A binder for ribosome-binding factor A from a Chloroflexota bacterium faces a mixed surface: a helix that sets hydrophobic side chains among carboxylates, beside strands bearing small polar groups. It has to cover the greasy parts without stranding polar ones away from water.

The target sequence is: MSIRIERINYSIRKIIGHAISTELSDPRISSTISVTKVSVSHDLSKANVYVSLFLDTNDEEQILMALRSSAGRLRKIISNKLRIRKIPKLIFLIDSQINEALKIDALIDDINNGKFETYR

The starting design is a helical minibinder of 89 residues: SRRRRARQAREALEELQASLAVHRRDLRTGVLPPREFIFVVAKDSERIVERYLEAAGGNLSPEFRRALREIRRLLRIGRRRYAEEARRQ

This is the structural model for those sequences.
């Protein structure tokens, strides 16, 4: 079972990753969006799809909304390419580990906005 | 003292510049996977920048501001490579 689930995770990650770059036309979706991890539940009812966002001008919520609006098309693509008993509901989440590495960007923004010019 | 703080700021800036030189080489040679490259650049830079800010007390040199732009450039490139690698997998 766990080996089968890992194969499904891998296959869905590749299918969605490819579809984002080549098959979706939503302008909020860009080439800097990557699928970093897929976790399908054991009953195949849902799949958590983790995405990373790299220097995209769109905010996270707009990108998640675009992915959610594309969920039906993505599930259809999965059903055409992968023979599984049930096509899971897609739940899109931000990969938090990349966001944690971005604390330096916030620090640089604060410096550029004058946050470290203090008076006494 | 003001002299001690100025020395400490210069030392932090020199360490930052040396760190960025190593990161530029690592980026060019591809020795680190993109995710690890991003993490290393971010963690090293955060630590050193904070030391500089404590010492400089708001008197931020032009060289330091150039280093901040370089940090951002390196992270942008690393993030792009990470996105490209994840898409291929």
């Amino acid at each position: 079972m766990s080996i089968r689930i890992e194969r499904i995770n891998y296959s869905i990650r590749k299918i969605i990753g490819h579809a984002i770059s080549t098959e979706l036309s939503d302008p909020r979706i860009s080439s800097t969006i990557s699928v970093t991890k897929v976790s399908v539940s054991h009953d195949l009812s849902k799949a958590n799809v983790y995405v990373s966002l790299f220097l995209d001008t769109n905010d996270e919520e707009q990108i998640l909304m675009a992915l959610r609006s594309s969920a039906g098309r993505l599930r259809k693509i999965i059903s055409n390419k992968l023979r599984i008993r049930k096509i899971p509901k897609l739940i899109f989440l931000i990969d938090s580990q990349i966001n944690e590495a971005l604390k330096i960007d916030a620090l640089i923004d604060d410096i550029n906005n004058g946050k470290f010019e203090t008076y006494r | 003292s003001r002299r001690r703080r100025a020395r400490q700021a210069r030392e932090a800036l020199e360490e930052l510049q040396a760190s960025l030189a190593v990161h530029r080489r690592d980026l060019r040679t591809g020795v680190l996977p993109p995710r690890e490259f991003i993490f290393v650049v971010a963690k090293d830079s955060e630590r050193i920048v904070e030391r500089y800010l404590e010492a400089a007390g708001g008197n931020l040199s032009p060289e330091f501001r150039r280093a901040l732009r370089e940090i951002r450039r390196l992270l942008r490139i690393g993030r792009r490579r990470y996105a490209e690698e994840a898409r291929r997998q």

All structures and binding outcomes here are computer predictions, not measurements. Mutations are always in the binder, and the residues they contact belong to the target. Each variant is built on, and compared with, the best design so far, the working design.

We begin with Leu68→Phe and Gln89→Asp. Leu68, on binder helix 3, rests against Ile108 and Ile111, while the terminal Gln89 grazes Arg13 and Lys14. The pair is predicted to impair binding. No reliable pose emerges, so crowding by the larger ring is only a guess.

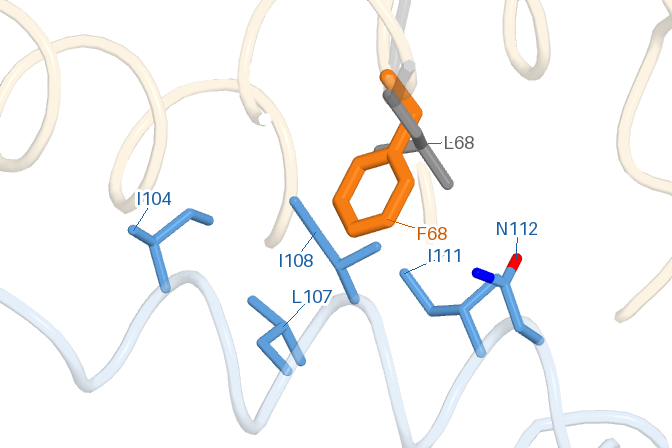
Leu68→Phe overlaid on the earlier pose near target Ile108 and Ile111, with the old side chain gray, the new one orange and target residues blue. Here and below, any dashes link polar atoms that lie close in one sampled model; the text counts only contacts that most of the models share.

Gly57→Asp alters a loop residue with no stable target contact. Predicted binding is essentially unchanged. The aspartate only brushes Thr118, probably too peripheral a contact to matter.

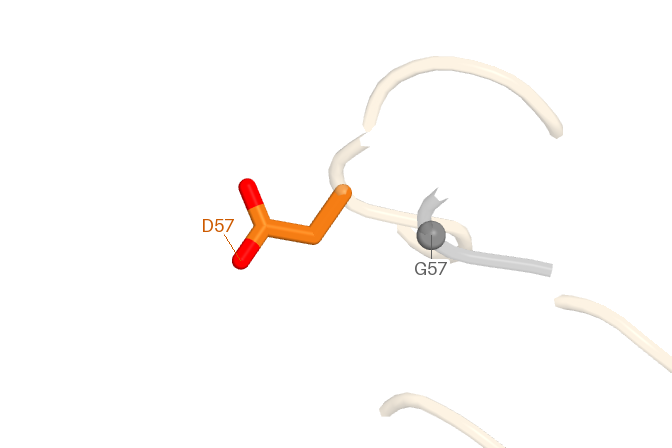
Gly57→Asp, with no target residue close enough to draw.

Ala42→Gly removes a helix 2 methyl group that sits on Ala101. This variant is predicted to bind about as well as the working design. Glycine lightly touches Ala101 and Ile104, and the methyl appears dispensable.

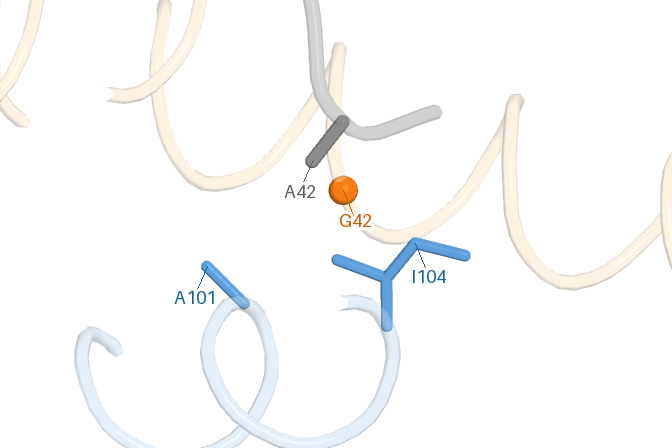
Ala42→Gly beside target Ala101 and Ile104.

Ala83→Ile and Arg87→Met change the end of helix 3, where the alanine meets Thr32 and Phe54 and the arginine meets Ser21 and Ser31. The prediction hardly moves. Ile83 skims Thr32 and Ser34, and Met87 skims Ser31, so the added hydrophobic surface probably stays largely unburied.

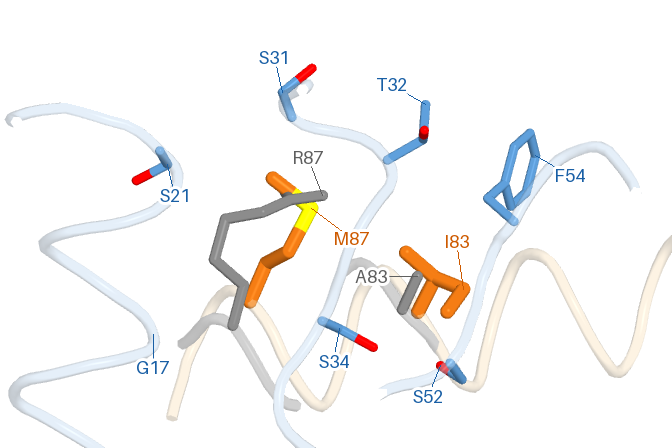
Ala83→Ile and Arg87→Met near target Ser21, Ser31, Thr32 and Phe54.

Next come Glu46→Arg and Ile71→Thr. Glu46 just reaches Lys103, Ile104 and Leu107, and Ile71 lies against Ile108. Predicted binding stays level. In a shifted pose, Arg46 hydrogen-bonds to the Lys103 backbone and covers Ile104 and Leu107, while Thr71 has no steady partner. Gain and loss may cancel, and the starting sequence remains the working design.

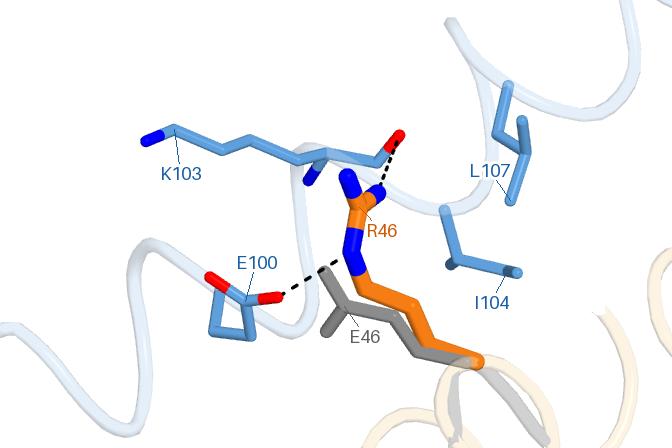
Glu46→Arg near target Lys103, Ile104 and Leu107, with the old binder overlaid on the new pose.

Arg79→Gln and Tyr82→Leu both lie on helix 3. Arg79 contacts Phe54, Leu55 and Leu102 and forms a salt bridge with Asp105; Tyr82 leans on Thr36 and Ile98. The variant is predicted to bind far more tightly and becomes the working design. Gln79 keeps Phe54, Leu82 meets Thr36 and Phe54, and the pose shifts, pairing binder Glu85 with Arg13. Smaller, uncharged side chains may let the helix settle against this partly hydrophobic patch, though neither mutation can be credited alone.

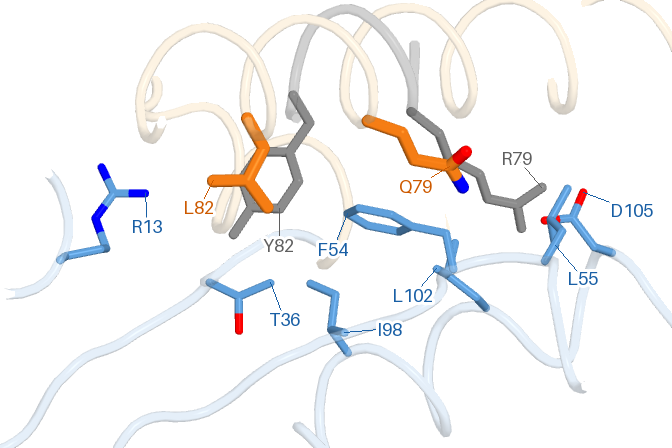
Arg79→Gln and Tyr82→Leu among target Thr36, Phe54, Leu102 and Asp105.

Ala42→Gly returns, now with Gln79→Phe; the old residues touch Ala101 and Phe54, respectively. Together they are predicted to improve binding, and both are kept. Gly42 grazes Ala101 and Ile104, while Phe79 nestles among Ser34, Ser52, Phe54 and Leu102. Since the glycine was neutral alone in the starting design, the ring's broader packing is the likelier cause.

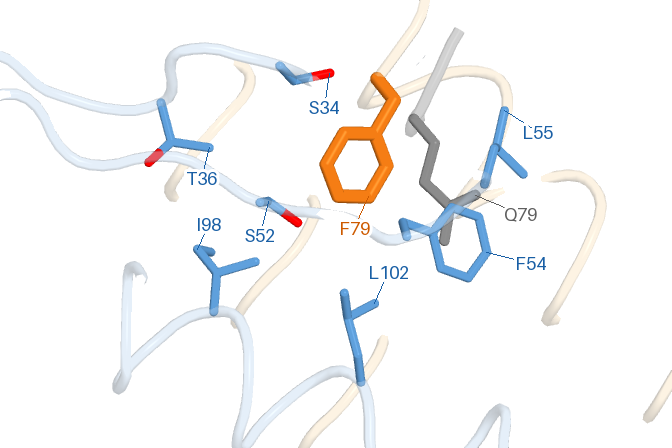
Gln79→Phe among target Ser34, Ser52, Phe54 and Leu102.

Asp26→Asn is paired with Glu46→Arg. Asp26, on helix 1, makes no lasting target contact, and Glu46 now rests on Ile104. This combination is predicted to bind more weakly. Asn26 remains off the interface, while Arg46 contacts Lys103 and Ile104 and pairs with Glu100, which loses its salt bridge to binder Lys43. The arginine may merely displace a useful partner, but it was tolerated in another setting, and Asn26 could contribute.

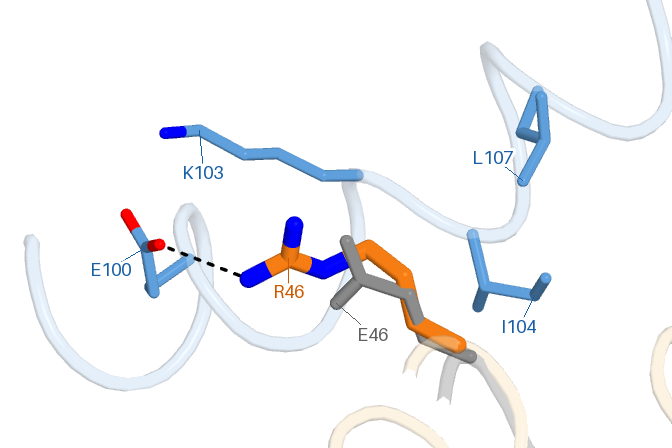
Glu46→Arg beside target Glu100, Lys103 and Ile104.

Arg35→Ala replaces a helix 2 residue that lies across Thr36, Lys37 and Ile98, pairs with Asp95 and hydrogen-bonds to Gln97. The mutation is predicted to impair binding. Alanine retains only a glancing contact with Ile98, suggesting that arginine's reach and polar bonds outweigh any repulsion from target Lys37.

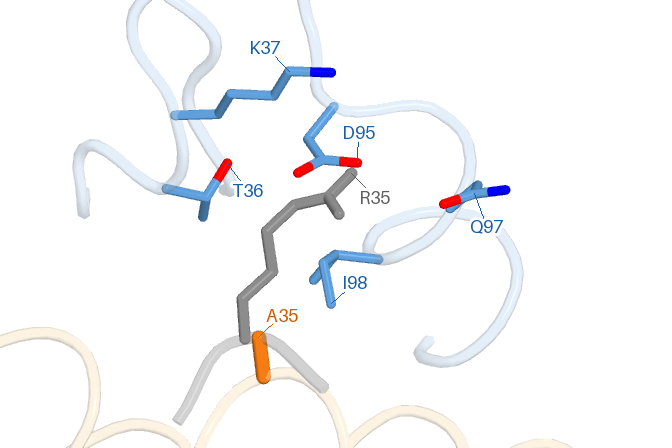
Arg35→Ala near target Lys37, Asp95, Gln97 and Ile98.

Arg72→Asp and Phe79→Glu introduce two acids. Arg72 forms salt bridges with Asp105 and Asp109, hydrogen-bonds to the Asp105 backbone and touches Ile108; Phe79 occupies the patch around Phe54 and Leu102. The variant is predicted to bind far more weakly. It has no dependable pose, but one carboxylate would plausibly face like charges and the other a hydrophobic surface.

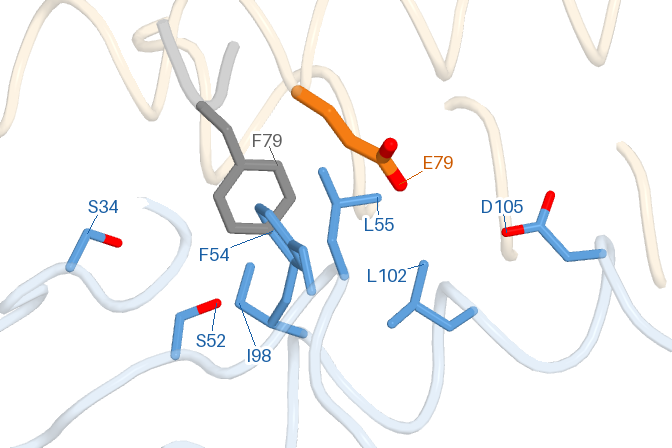
Phe79→Glu near target Phe54, Leu102 and Asp105.

Arg72→Met changes the same aspartate-binding arginine, alongside Leu75→Gln at a residue lying on Phe54 and Leu102. These are predicted to impair binding severely. Met72 still touches Asp105 and Ile108 but cannot form salt bridges, and Gln75 trades its packing for a hydrogen bond to the Ala101 backbone. Either loss could be responsible.

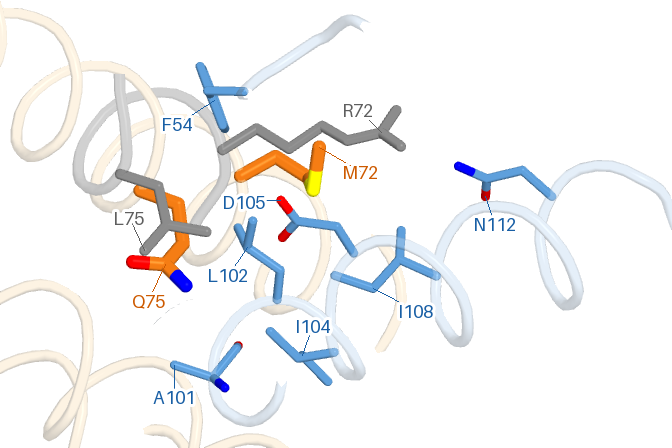
Arg72→Met and Leu75→Gln near target Phe54, Ala101, Asp105 and Ile108.

With Phe39→Tyr and Leu82→Ile, the old ring lies on Gln97 and Ala101 and the leucine on Thr36. The variant is predicted to bind more tightly, and both mutations carry forward. Tyr39 keeps the same partners, while Ile82 only brushes Arg13, Ser34, Val35 and Thr36. These contacts do not explain the gain.

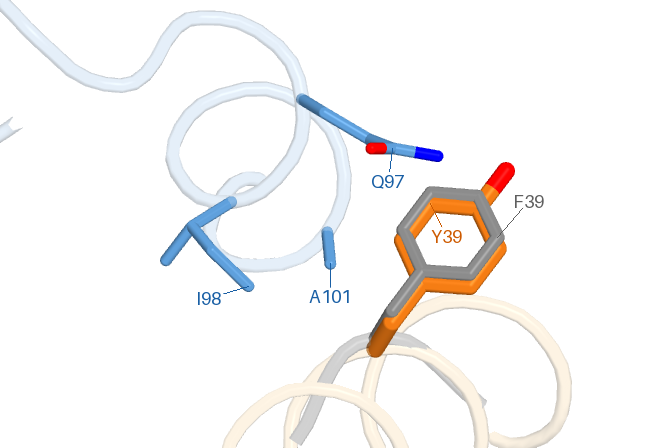
Phe39→Tyr beside target Gln97, Ile98 and Ala101.

Ile38→Ala and Phe64→Ile affect residues at opposite ends of the target helix, on Ile98 and Ile111 respectively. Much weaker binding is predicted, and the binder cannot be placed with confidence. Shrinking both may loosen the interface or the binder's own core.

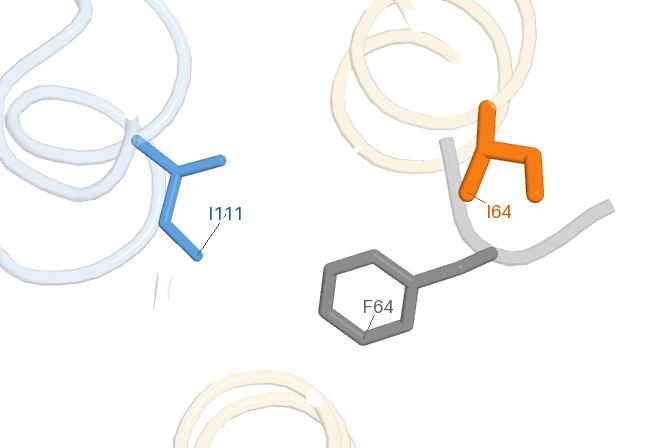
Phe64→Ile overlaid on the earlier pose beside target Ile111.

Arg76→Ile changes a helix 3 residue that touches Leu55. It is predicted to improve binding and joins the working design. Ile76 sits against Phe54, where a compact hydrophobic side chain probably complements the packing by binder Leu75 and Phe79.

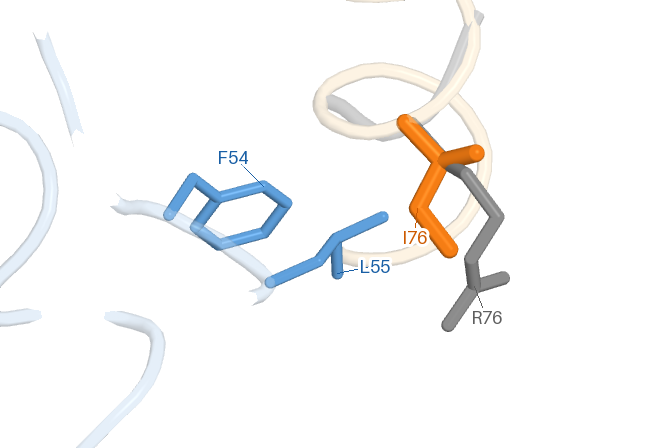
Arg76→Ile beside target Phe54 and Leu55.

Arg35→Gln and Tyr39→Asn replace the arginine paired with Asp95 and the ring covering Gln97 and Ala101. The variant is predicted to bind much more weakly. Gln35 merely grazes Arg13, Thr36 and Ile98, and Asn39 grazes Gln97 and Glu100. These shorter amides apparently replace neither the salt bridge nor the ring's packing.

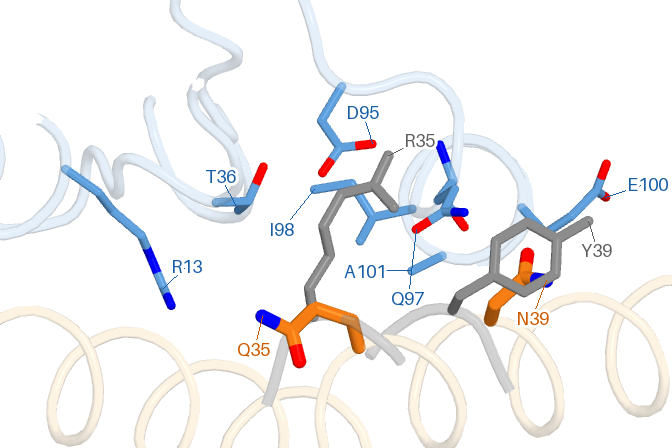
Arg35→Gln and Tyr39→Asn near target Asp95, Gln97, Ile98 and Ala101.

Tyr39→Gly revisits that ring, while Leu75→Ile reshapes a partner of Phe54 and Leu102. The pair is predicted to impair binding greatly. Gly39 scarcely reaches Gln97 and Glu100, Ile75 moves to Ala101, and binder Arg35 loses its hydrogen bond to Gln97. Lost packing at either site, or a helix made more flexible by glycine, could account for this.

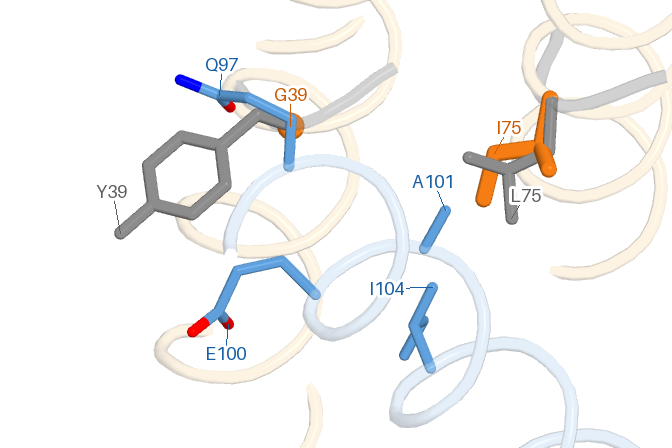
Tyr39→Gly and Leu75→Ile near target Gln97, Glu100 and Ala101, with the old binder overlaid on the new pose.

Arg65→Lys keeps the charge of a residue that forms a salt bridge with Glu117. Predicted binding is about the same, and the arginine stays. Lys65 has no persistent contact, so this outlying bridge seems to contribute little.

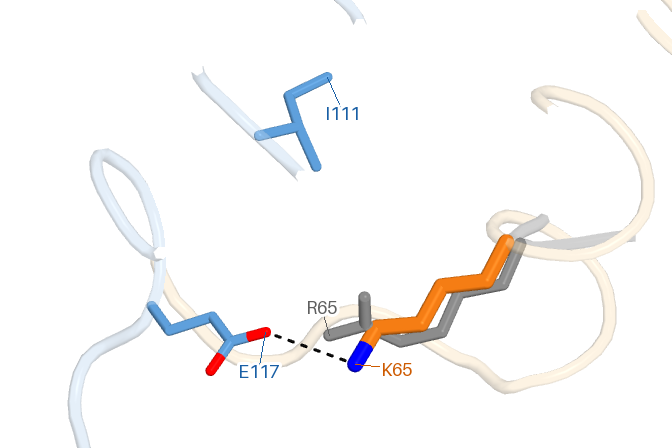
Arg65→Lys near target Ile111 and Glu117.

The best design overall carries Phe39→Tyr, Ala42→Gly, Arg76→Ile, Arg79→Phe and Tyr82→Ile. It is predicted to bind far more tightly than the start, through a confidently modelled interface.

Its sequence is: SRRRRARQAREALEELQASLAVHRRDLRTGVLPPREFIYVVGKDSERIVERYLEAAGGNLSPEFRRALREIRRLLIIGFRRIAEEARRQ

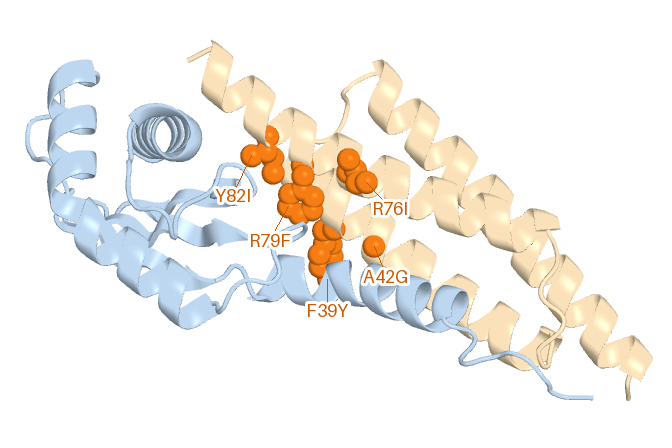
The final complex, with the target pale blue, the binder pale orange and side chains that differ from the start as orange spheres.

The predictions favor two binder helices that present a hydrophobic face with arginines at its edges. Binder Leu75, Ile76 and an aromatic Phe79 gather around target Phe54, with Leu75 and Phe79 also reaching Leu102. Binder Val49, Leu53, Phe64, Leu68 and Ile71 cover the target's stripe of Ile104, Leu107, Ile108 and Ile111. Near the start of that target helix, the favored designs put Ile38 on Ile98 and a ring at position 39 over Gln97 and Ala101, and they have an aliphatic residue at binder position 82.

For charge, the predictions favor binder Arg35 facing Asp95 and Arg72 facing Asp105 and Asp109, though only Arg35 is tested alone. Binder positions 42, 57, 65, 83 and 87 tolerate the mutations tried. The changes to avoid, judging mostly from paired mutations, are removing either of those arginines, shrinking positions 38, 39 or 64, enlarging Leu68, replacing Leu75 with a polar or β-branched residue, and putting a charge at position 79.